# A nanobody against the epsilon subunit of Nitrosophilus F0F1 ATP synthase

This site on the epsilon subunit of Nitrosophilus F0F1 ATP synthase mixes isoleucine, leucine and phenylalanine with several lysines, mostly on β-strands. A binder must cover the nonpolar side chains while accommodating the positive charges among them.

Target sequence: MKSLFDLIIISPTKKLIIKDIEFFRGEDESGTFGILAHHIEFLTILTRSIGIIKKDGKEQYIALNKGILRFNDNKLFITTREFIISDKLEMLKDIIDKKFKKIEEQEKVFRHNIQKLEKEFIKKVIKMEKELE

Starting nanobody: QVQLQESGGGLVQAGGSLRLSCAVSGSSLSTYAMDWYRQAPGKQRELVASLLPGGTTIYADSVKGRFTITRDNAKNTVYLQMNSLKPEDTAVYYCHAQAALRKLGAPPEEYWGQGTQVTVSS

Folding the sequences together gives this model.
């Protein structure tokens, strides 16, 4: 009898439940790791990477835009910014390189622009205070 | 065929409460993970709460501690209790049912309600 566990994957916009998987392979900052049924409690932060899901003797790939992985009570929970499952590894590599990187670049530009506006506002307040003196 | 019917939406003052209901017909509630999603104007639809077949609940960070998802198997109905409502909770709320995948690569079996409007005034 094969030992199996459930996988629940959640993003802000969608959820997927996969029952009775054989293993999950993922990546965190320390490298590649694997999860099998009845694994001890485990918590880690996933990189922007491709994982592997095995079910019914078949493997599929999952592109993950970072996330939190938690295993307990024989269930694997993944909370991620975005996920895509496919049997086409090259398509997922392209998604990571283009789509996920584009989102990261937009976030960096937004953060930089906010910081710039904050600096400009502070300079304006200081100038106004000097003029009132 | 599985059908989902929401009710209980409406207009409420900030700080108030509402309870949404989702009546399921055509199949047993226990077969599915039952979810609430919401969509505000101009925004992407977002997962609010999920109740897995085994009873585990999942909440979006924005509603944690304020919203509670429950079920009544005898009535084949799922509820969303919404407390301490804020203007940013204003949205159309959708009931959603999702079965666990039987085969990788297949589309998930899922069903959507038509939605119910919740409006929180300040």

Numbering is sequential along each chain and follows no antibody scheme. All structures are computer models, and their effects on binding are calculated rather than measured. Each variant is compared with the parent, the best design up to that point.

## The nonpolar contacts of CDR2 and CDR3

The first variant combines I58V, K103W and L104Q. In the parent, CDR2 Ile58 rests on target Ile10, while in CDR3, Lys103 grazes target Lys55 and Leu104 lies against target Ile18, Ile53, Lys55 and Gln60. Together, the mutations are predicted to be highly detrimental to binding. No reliable complex emerges. Lost nonpolar contact at binder positions 58 and 104 is a plausible cause, though the effects cannot be separated.

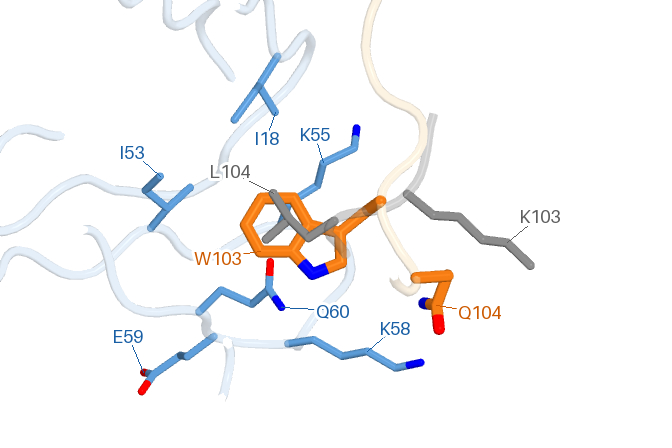
L104Q and K103W laid onto the parent's pose near target Ile18, Ile53, Lys55 and Gln60, with old side chains gray, new ones orange and target residues blue. Here and below, any dashes link polar atoms that lie close in one sampled model; the text counts only contacts that most of the models share.

I58G removes the side chain that meets target Ile10, and G105H replaces a CDR3 glycine whose backbone hydrogen-bonds to target Gln60. After these mutations, the binder is expected to show a large loss in affinity. Its placement is uncertain. Glycine would leave Ile10 uncovered, and histidine may strain the loop.

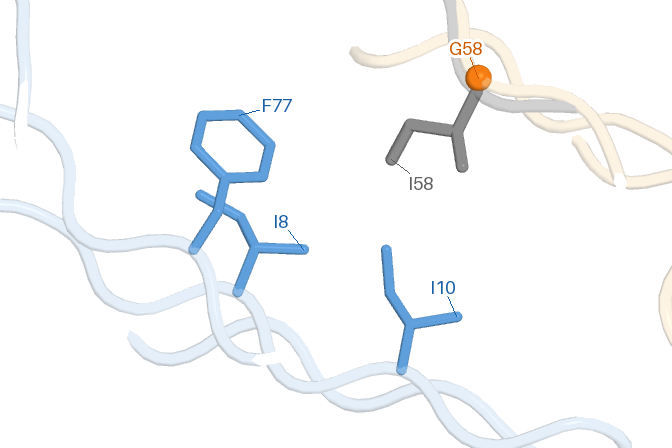
I58G laid onto the parent's pose near target Ile8, Ile10 and Phe77.

## Target Lys15 and its strand

A33S adds a hydroxyl to a CDR1 alanine that only brushes target Lys15 and Ile17. Following this mutation, the binder is predicted to bind more strongly. Ser33 hydrogen-bonds to target Lys15, joining binder Asp35 and Gln98 around it, and probably helps by supplying a polar partner with little added bulk. This variant becomes the parent.

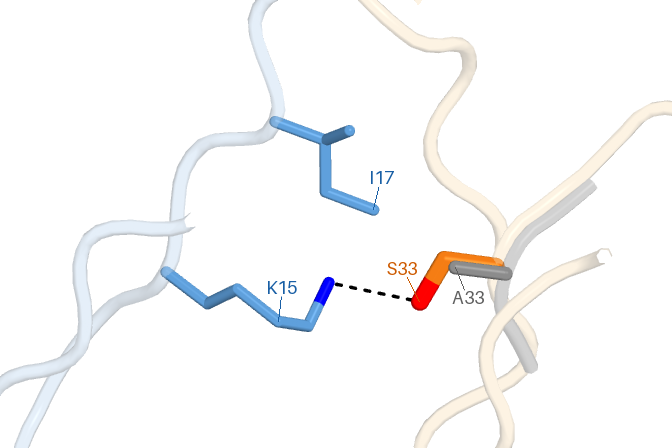
A33S beside target Lys15 and Ile17.

Q98E alters a CDR3 glutamine that hydrogen-bonds to both the side chain and the backbone of target Lys15. The variant shows greatly reduced binding in the prediction. Glu98 forms a salt bridge with that lysine, but the backbone bond disappears, as does the contact of binder Pro108 with target Leu16. Glutamate lacks the amide's hydrogen-bond donor, and a further charge may add little where binder Asp35 already pairs with the lysine.

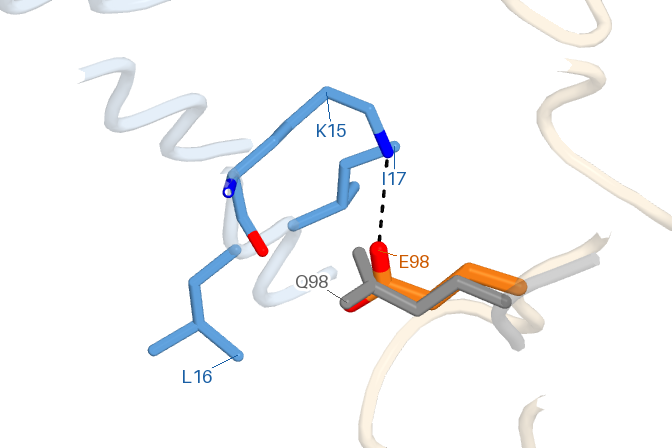
Q98E beside target Lys15, Leu16 and Ile17.

L101R replaces a CDR3 leucine that covers target Leu16 and Ile18 and pairs its backbone with target Ile17. Against the target, this variant is predicted to perform far worse than the parent. Arg101 keeps Ile18 and extends the backbone pairing to target Lys19, and binder Leu52 reaches target Lys15. However, both Arg101 and binder Pro108 are out of contact with target Leu16, suggesting that a charged side chain suits this nonpolar patch poorly.

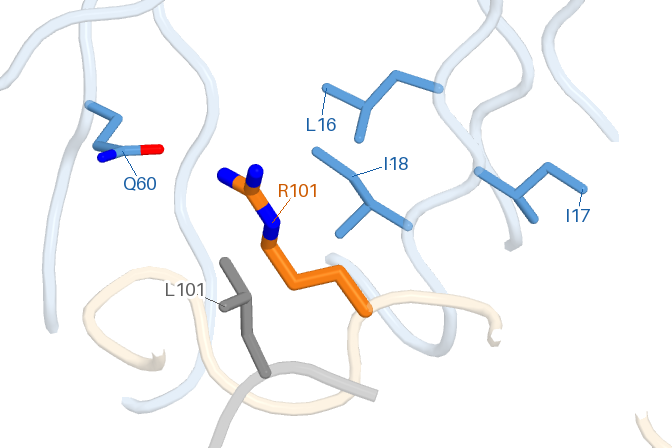
L101R near target Leu16, Ile17, Ile18 and Gln60.

S33R replaces the serine bonded to target Lys15. Applied to this binder, it is predicted to be very damaging to binding. The model finds no dependable pose, likely because arginine brings bulk and like charge next to the lysine.

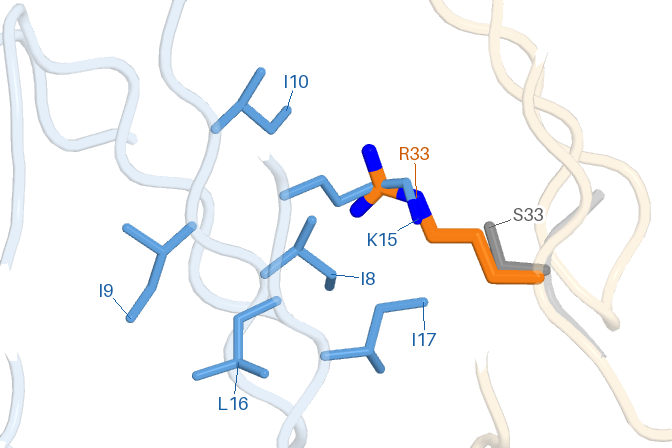
S33R laid onto the parent's pose near target Ile10, Lys15 and Ile17.

## The tip of CDR3

R102Y and K103T replace basic residues that both skim target Lys55, with Arg102 also near target Asp56. After these mutations, the binder is expected to gain affinity. Tyr102 lies against target Lys19 and hydrogen-bonds through its backbone to Lys55, while Thr103 stays peripheral. Binder Thr56 picks up target Phe77, and binder Leu104 loses target Ile53. Less positive charge near the target's lysines may help, but neither mutation can be credited alone. Both pass into the new parent.

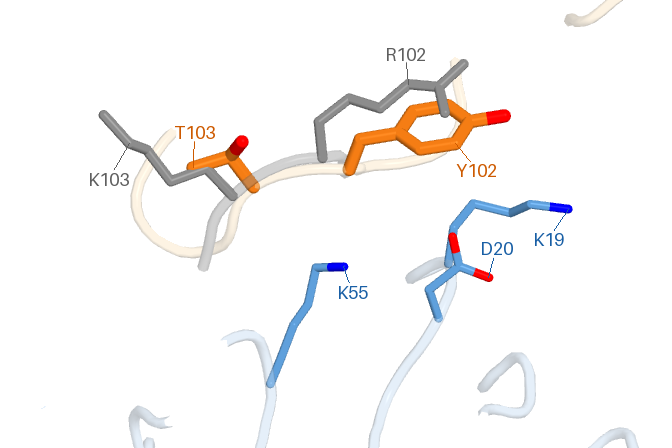
R102Y and K103T near target Lys19, Asp20 and Lys55.

G105P replaces a glycine that, in this parent, only grazes target Gln60. The resulting binder is predicted to bind about as strongly as before. Proline makes the same marginal contact, so the loop appears to tolerate stiffening here. The parent keeps Gly105.

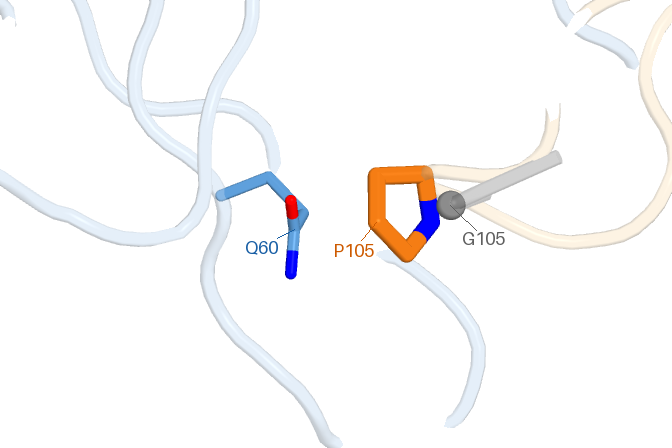
G105P beside target Gln60.

Y102S removes the ring from the binder residue that contacts target Lys19 and Lys55. The variant shows essentially unchanged predicted binding. Ser102 has only slight contact with target Lys55 and Asp56. Binder Leu101 loses its backbone bond to Lys19, while binder Leu104 regains target Ile53. The ring therefore seems dispensable, although the parent retains it.

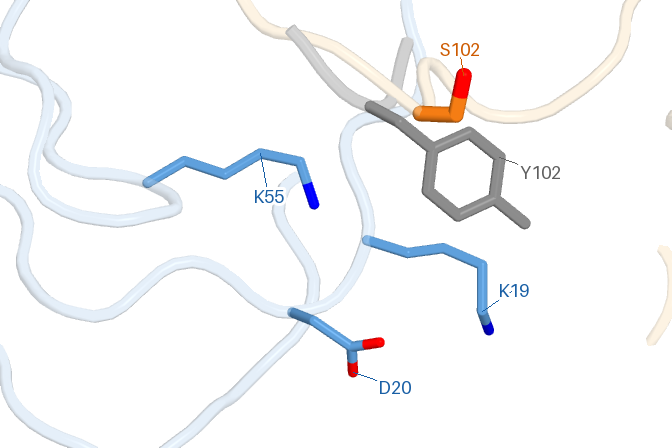
Y102S near target Lys19, Asp20 and Lys55.

## CDR3 and the surrounding face

S33K, I58F and L104V alter the binder's hydrogen bond to target Lys15, its contact with target Ile10, and its cover of target Ile18, Lys55 and Gln60, respectively. This variant is predicted to perform much worse than the parent. No trustworthy complex is obtained. Lysine at position 33 could repel Lys15, as proposed for arginine, but the reshaped nonpolar residues may also contribute.

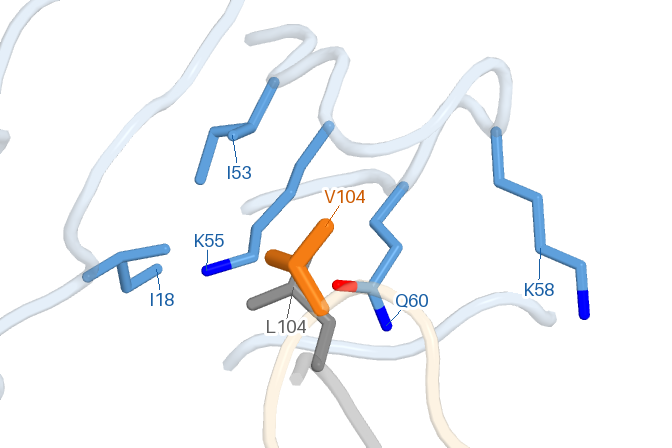
L104V near target Ile18, Ile53, Lys55 and Gln60.

D35P, S50D and Y102I come together. CDR1 Asp35 forms the salt bridge with target Lys15, CDR2 Ser50 sits against that lysine, and binder Tyr102 meets target Lys19 and Lys55. The combination is predicted to be strongly detrimental to binding, and the pose is unresolved. Since position 102 accepts serine, suspicion falls on the changes around Lys15, where proline removes the acid and may distort the binder's strand.

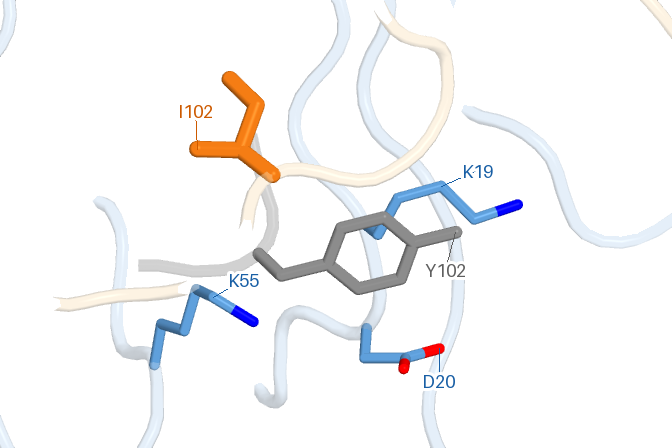
Y102I laid onto the parent's pose near target Lys19, Asp20 and Lys55.

Y102K, T103G and P108I all lie in CDR3, where Tyr102 contacts target Lys19 and Lys55, Thr103 brushes Lys55, and Pro108 rests on target Leu16. After these mutations, the expected affinity is level with the parent's. Lys102 and Gly103 hardly engage Lys55, and Ile108 keeps Leu16. Binder Leu104 gains target Ile53 and Glu59, whereas binder Leu101 loses Leu16 and its bond to Lys19, and binder Thr56 leaves target Phe77. These shifts may cancel, and a positive charge at 102 is evidently tolerable in this setting. The parent is unchanged.

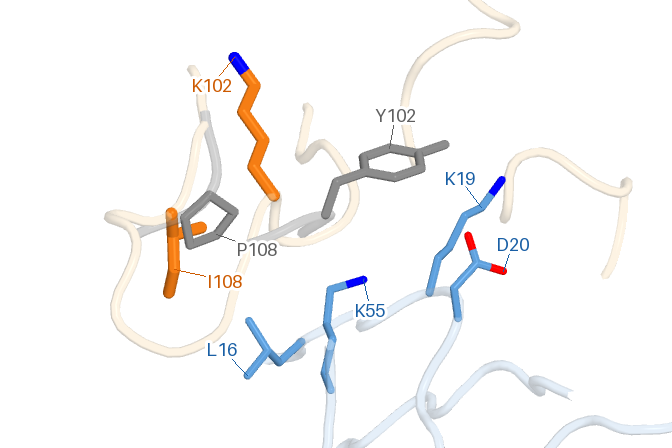
Y102K and P108I near target Leu16, Lys19 and Lys55.

S33N, I58T and L104V replace the binder's partners for target Lys15, for target Ile10, and for target Ile18, Lys55 and Gln60. Following these mutations, the binder is predicted to bind far more weakly. It cannot be positioned with confidence. Threonine and valine offer less nonpolar surface, and asparagine may crowd Lys15, but no single cause is isolated.

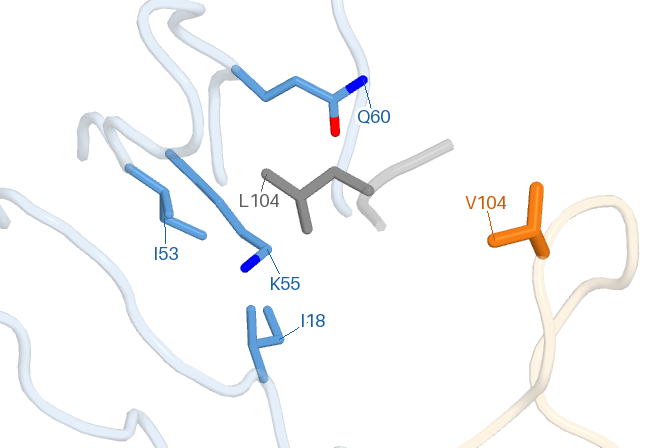
L104V laid onto the parent's pose near target Ile18, Ile53, Lys55 and Gln60.

L104Y alone replaces the binder leucine lying against target Ile18, Lys55 and Gln60. The variant shows reduced binding in the model. Tyr104 keeps Gln60 and reaches target Lys58 but gives up Ile18 and Lys55, suggesting that the ring does not fit where leucine sits.

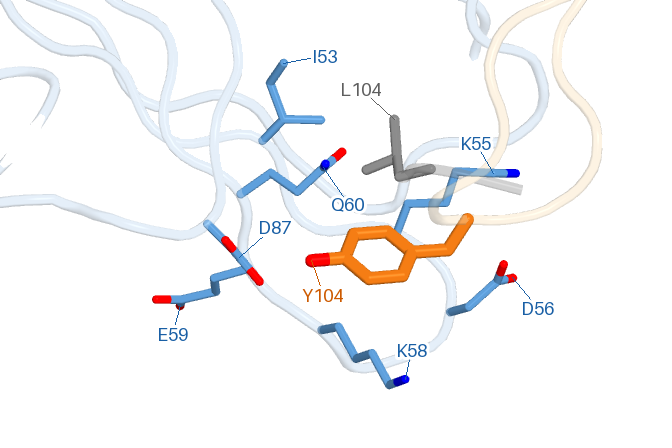
L104Y near target Ile53, Lys55, Lys58 and Gln60.

L101W enlarges the binder residue that covers target Leu16 and Ile18 and pairs its backbone with target Ile17 and Lys19. This variant is predicted to perform worse than the parent. Trp101 keeps both nonpolar contacts and adds target Ile85, but loses the bond to Lys19. Its bulk may disturb the fit along the strand.

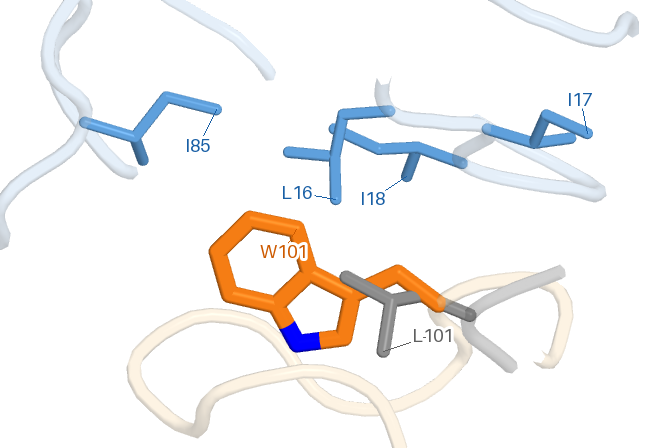
L101W near target Leu16, Ile17, Ile18 and Ile85.

## CDR2 and its neighbors along the strand

D35Y, L52K and L104M replace the acid paired with target Lys15, the CDR2 leucine on target Ile17 and Phe77, and the CDR3 leucine on target Ile18, Lys55 and Gln60. They are predicted to be severely detrimental to binding, and no convincing pose results. Losing the salt bridge or placing a charge against nonpolar residues could each account for this.

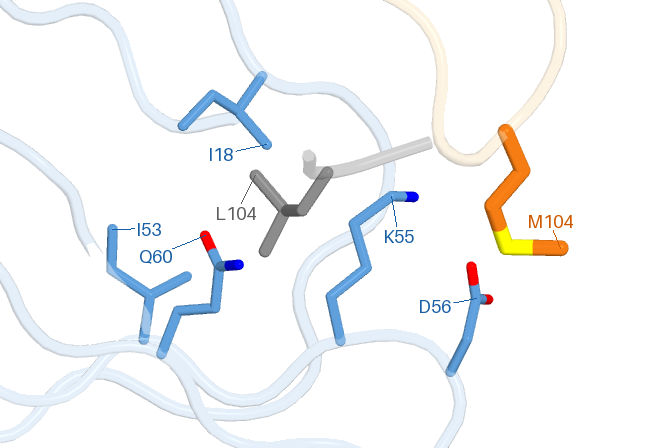
L104M laid onto the parent's pose near target Ile18, Ile53, Lys55 and Gln60.

S50T and P108D change the binder serine against target Lys15 and the proline on target Leu16. After these mutations, the binder is expected to lose much affinity. Thr50 still meets Lys15 and binder Ile58 gains target Phe77, but Asp108 scarcely reaches Leu16 and binder Leu101 loses target Ile18. A carboxylate beside this nonpolar patch is the likelier cause, though threonine is not tested separately.

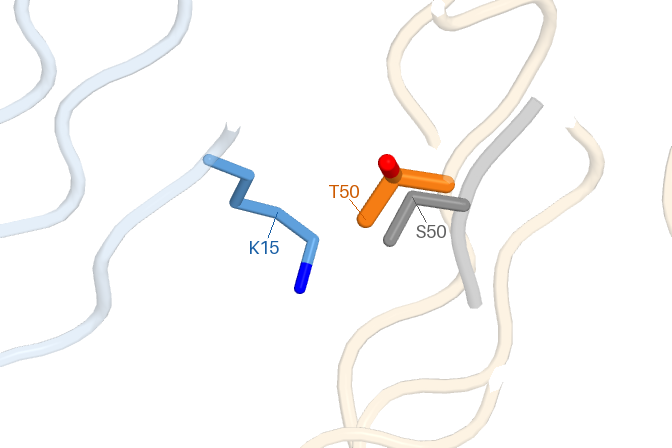
S50T beside target Lys15.

G54W, A100P and L101I span CDR2 and CDR3. Binder Gly54 has no persistent target contact, Ala100 meets target Ile17 and Lys19, and Leu101 covers target Leu16 and Ile18. Following these mutations, the binder is predicted to bind more strongly. Trp54 reaches target Ile8, Ile17 and Lys75, while Pro100 and Ile101 preserve their predecessors' contacts, including the backbone pairing. Binder Pro53 gains Ile17, and binder Thr56 loses target Phe77. New nonpolar burial and a stiffer CDR3 may both contribute, and all three mutations are kept.

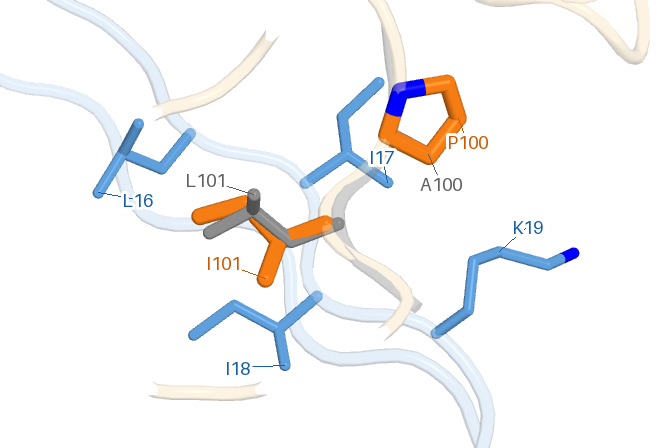
L101I and A100P along target Leu16, Ile17, Ile18 and Lys19.

## The complete interface

The best design carries A33S, G54W, A100P, L101I, R102Y and K103T. Its interface is modelled with confidence, and it is predicted to bind far better than the starting nanobody.

Final sequence: QVQLQESGGGLVQAGGSLRLSCAVSGSSLSTYSMDWYRQAPGKQRELVASLLPWGTTIYADSVKGRFTITRDNAKNTVYLQMNSLKPEDTAVYYCHAQAPIYTLGAPPEEYWGQGTQVTVSS

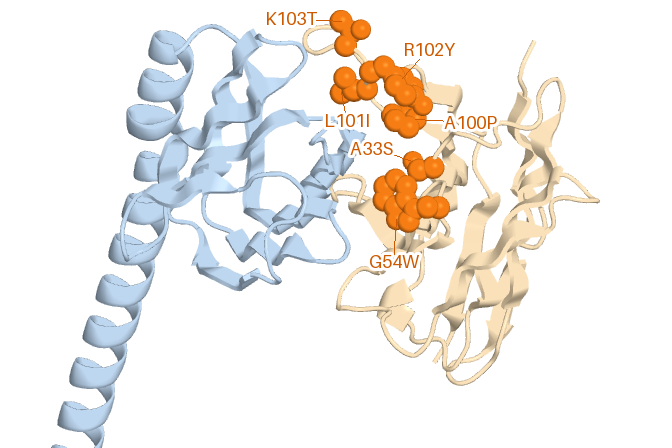
The final complex, with the target pale blue, the binder pale orange and side chains that differ from the start as orange spheres.

The predictions favor surrounding target Lys15 with a small hydroxyl at binder position 33, an acid at 35 and a neutral amide at 98. They favor leucine-sized aliphatic residues at binder 101 and 104, covering target Leu16 and Ile18, with 101 also pairing its backbone along the strand. On less direct evidence, they favor nonpolar residues at binder 52, 54, 58 and 108, facing target Ile8, Ile10, Leu16, Ile17 and Phe77. Binder positions 102, 103 and 105 appear more permissive.

The predictions disfavor a bulky base at binder 33, an acid at 98, aromatic rings at 101 or 104, and charged side chains against the target's Leu16 and Ile18 patch.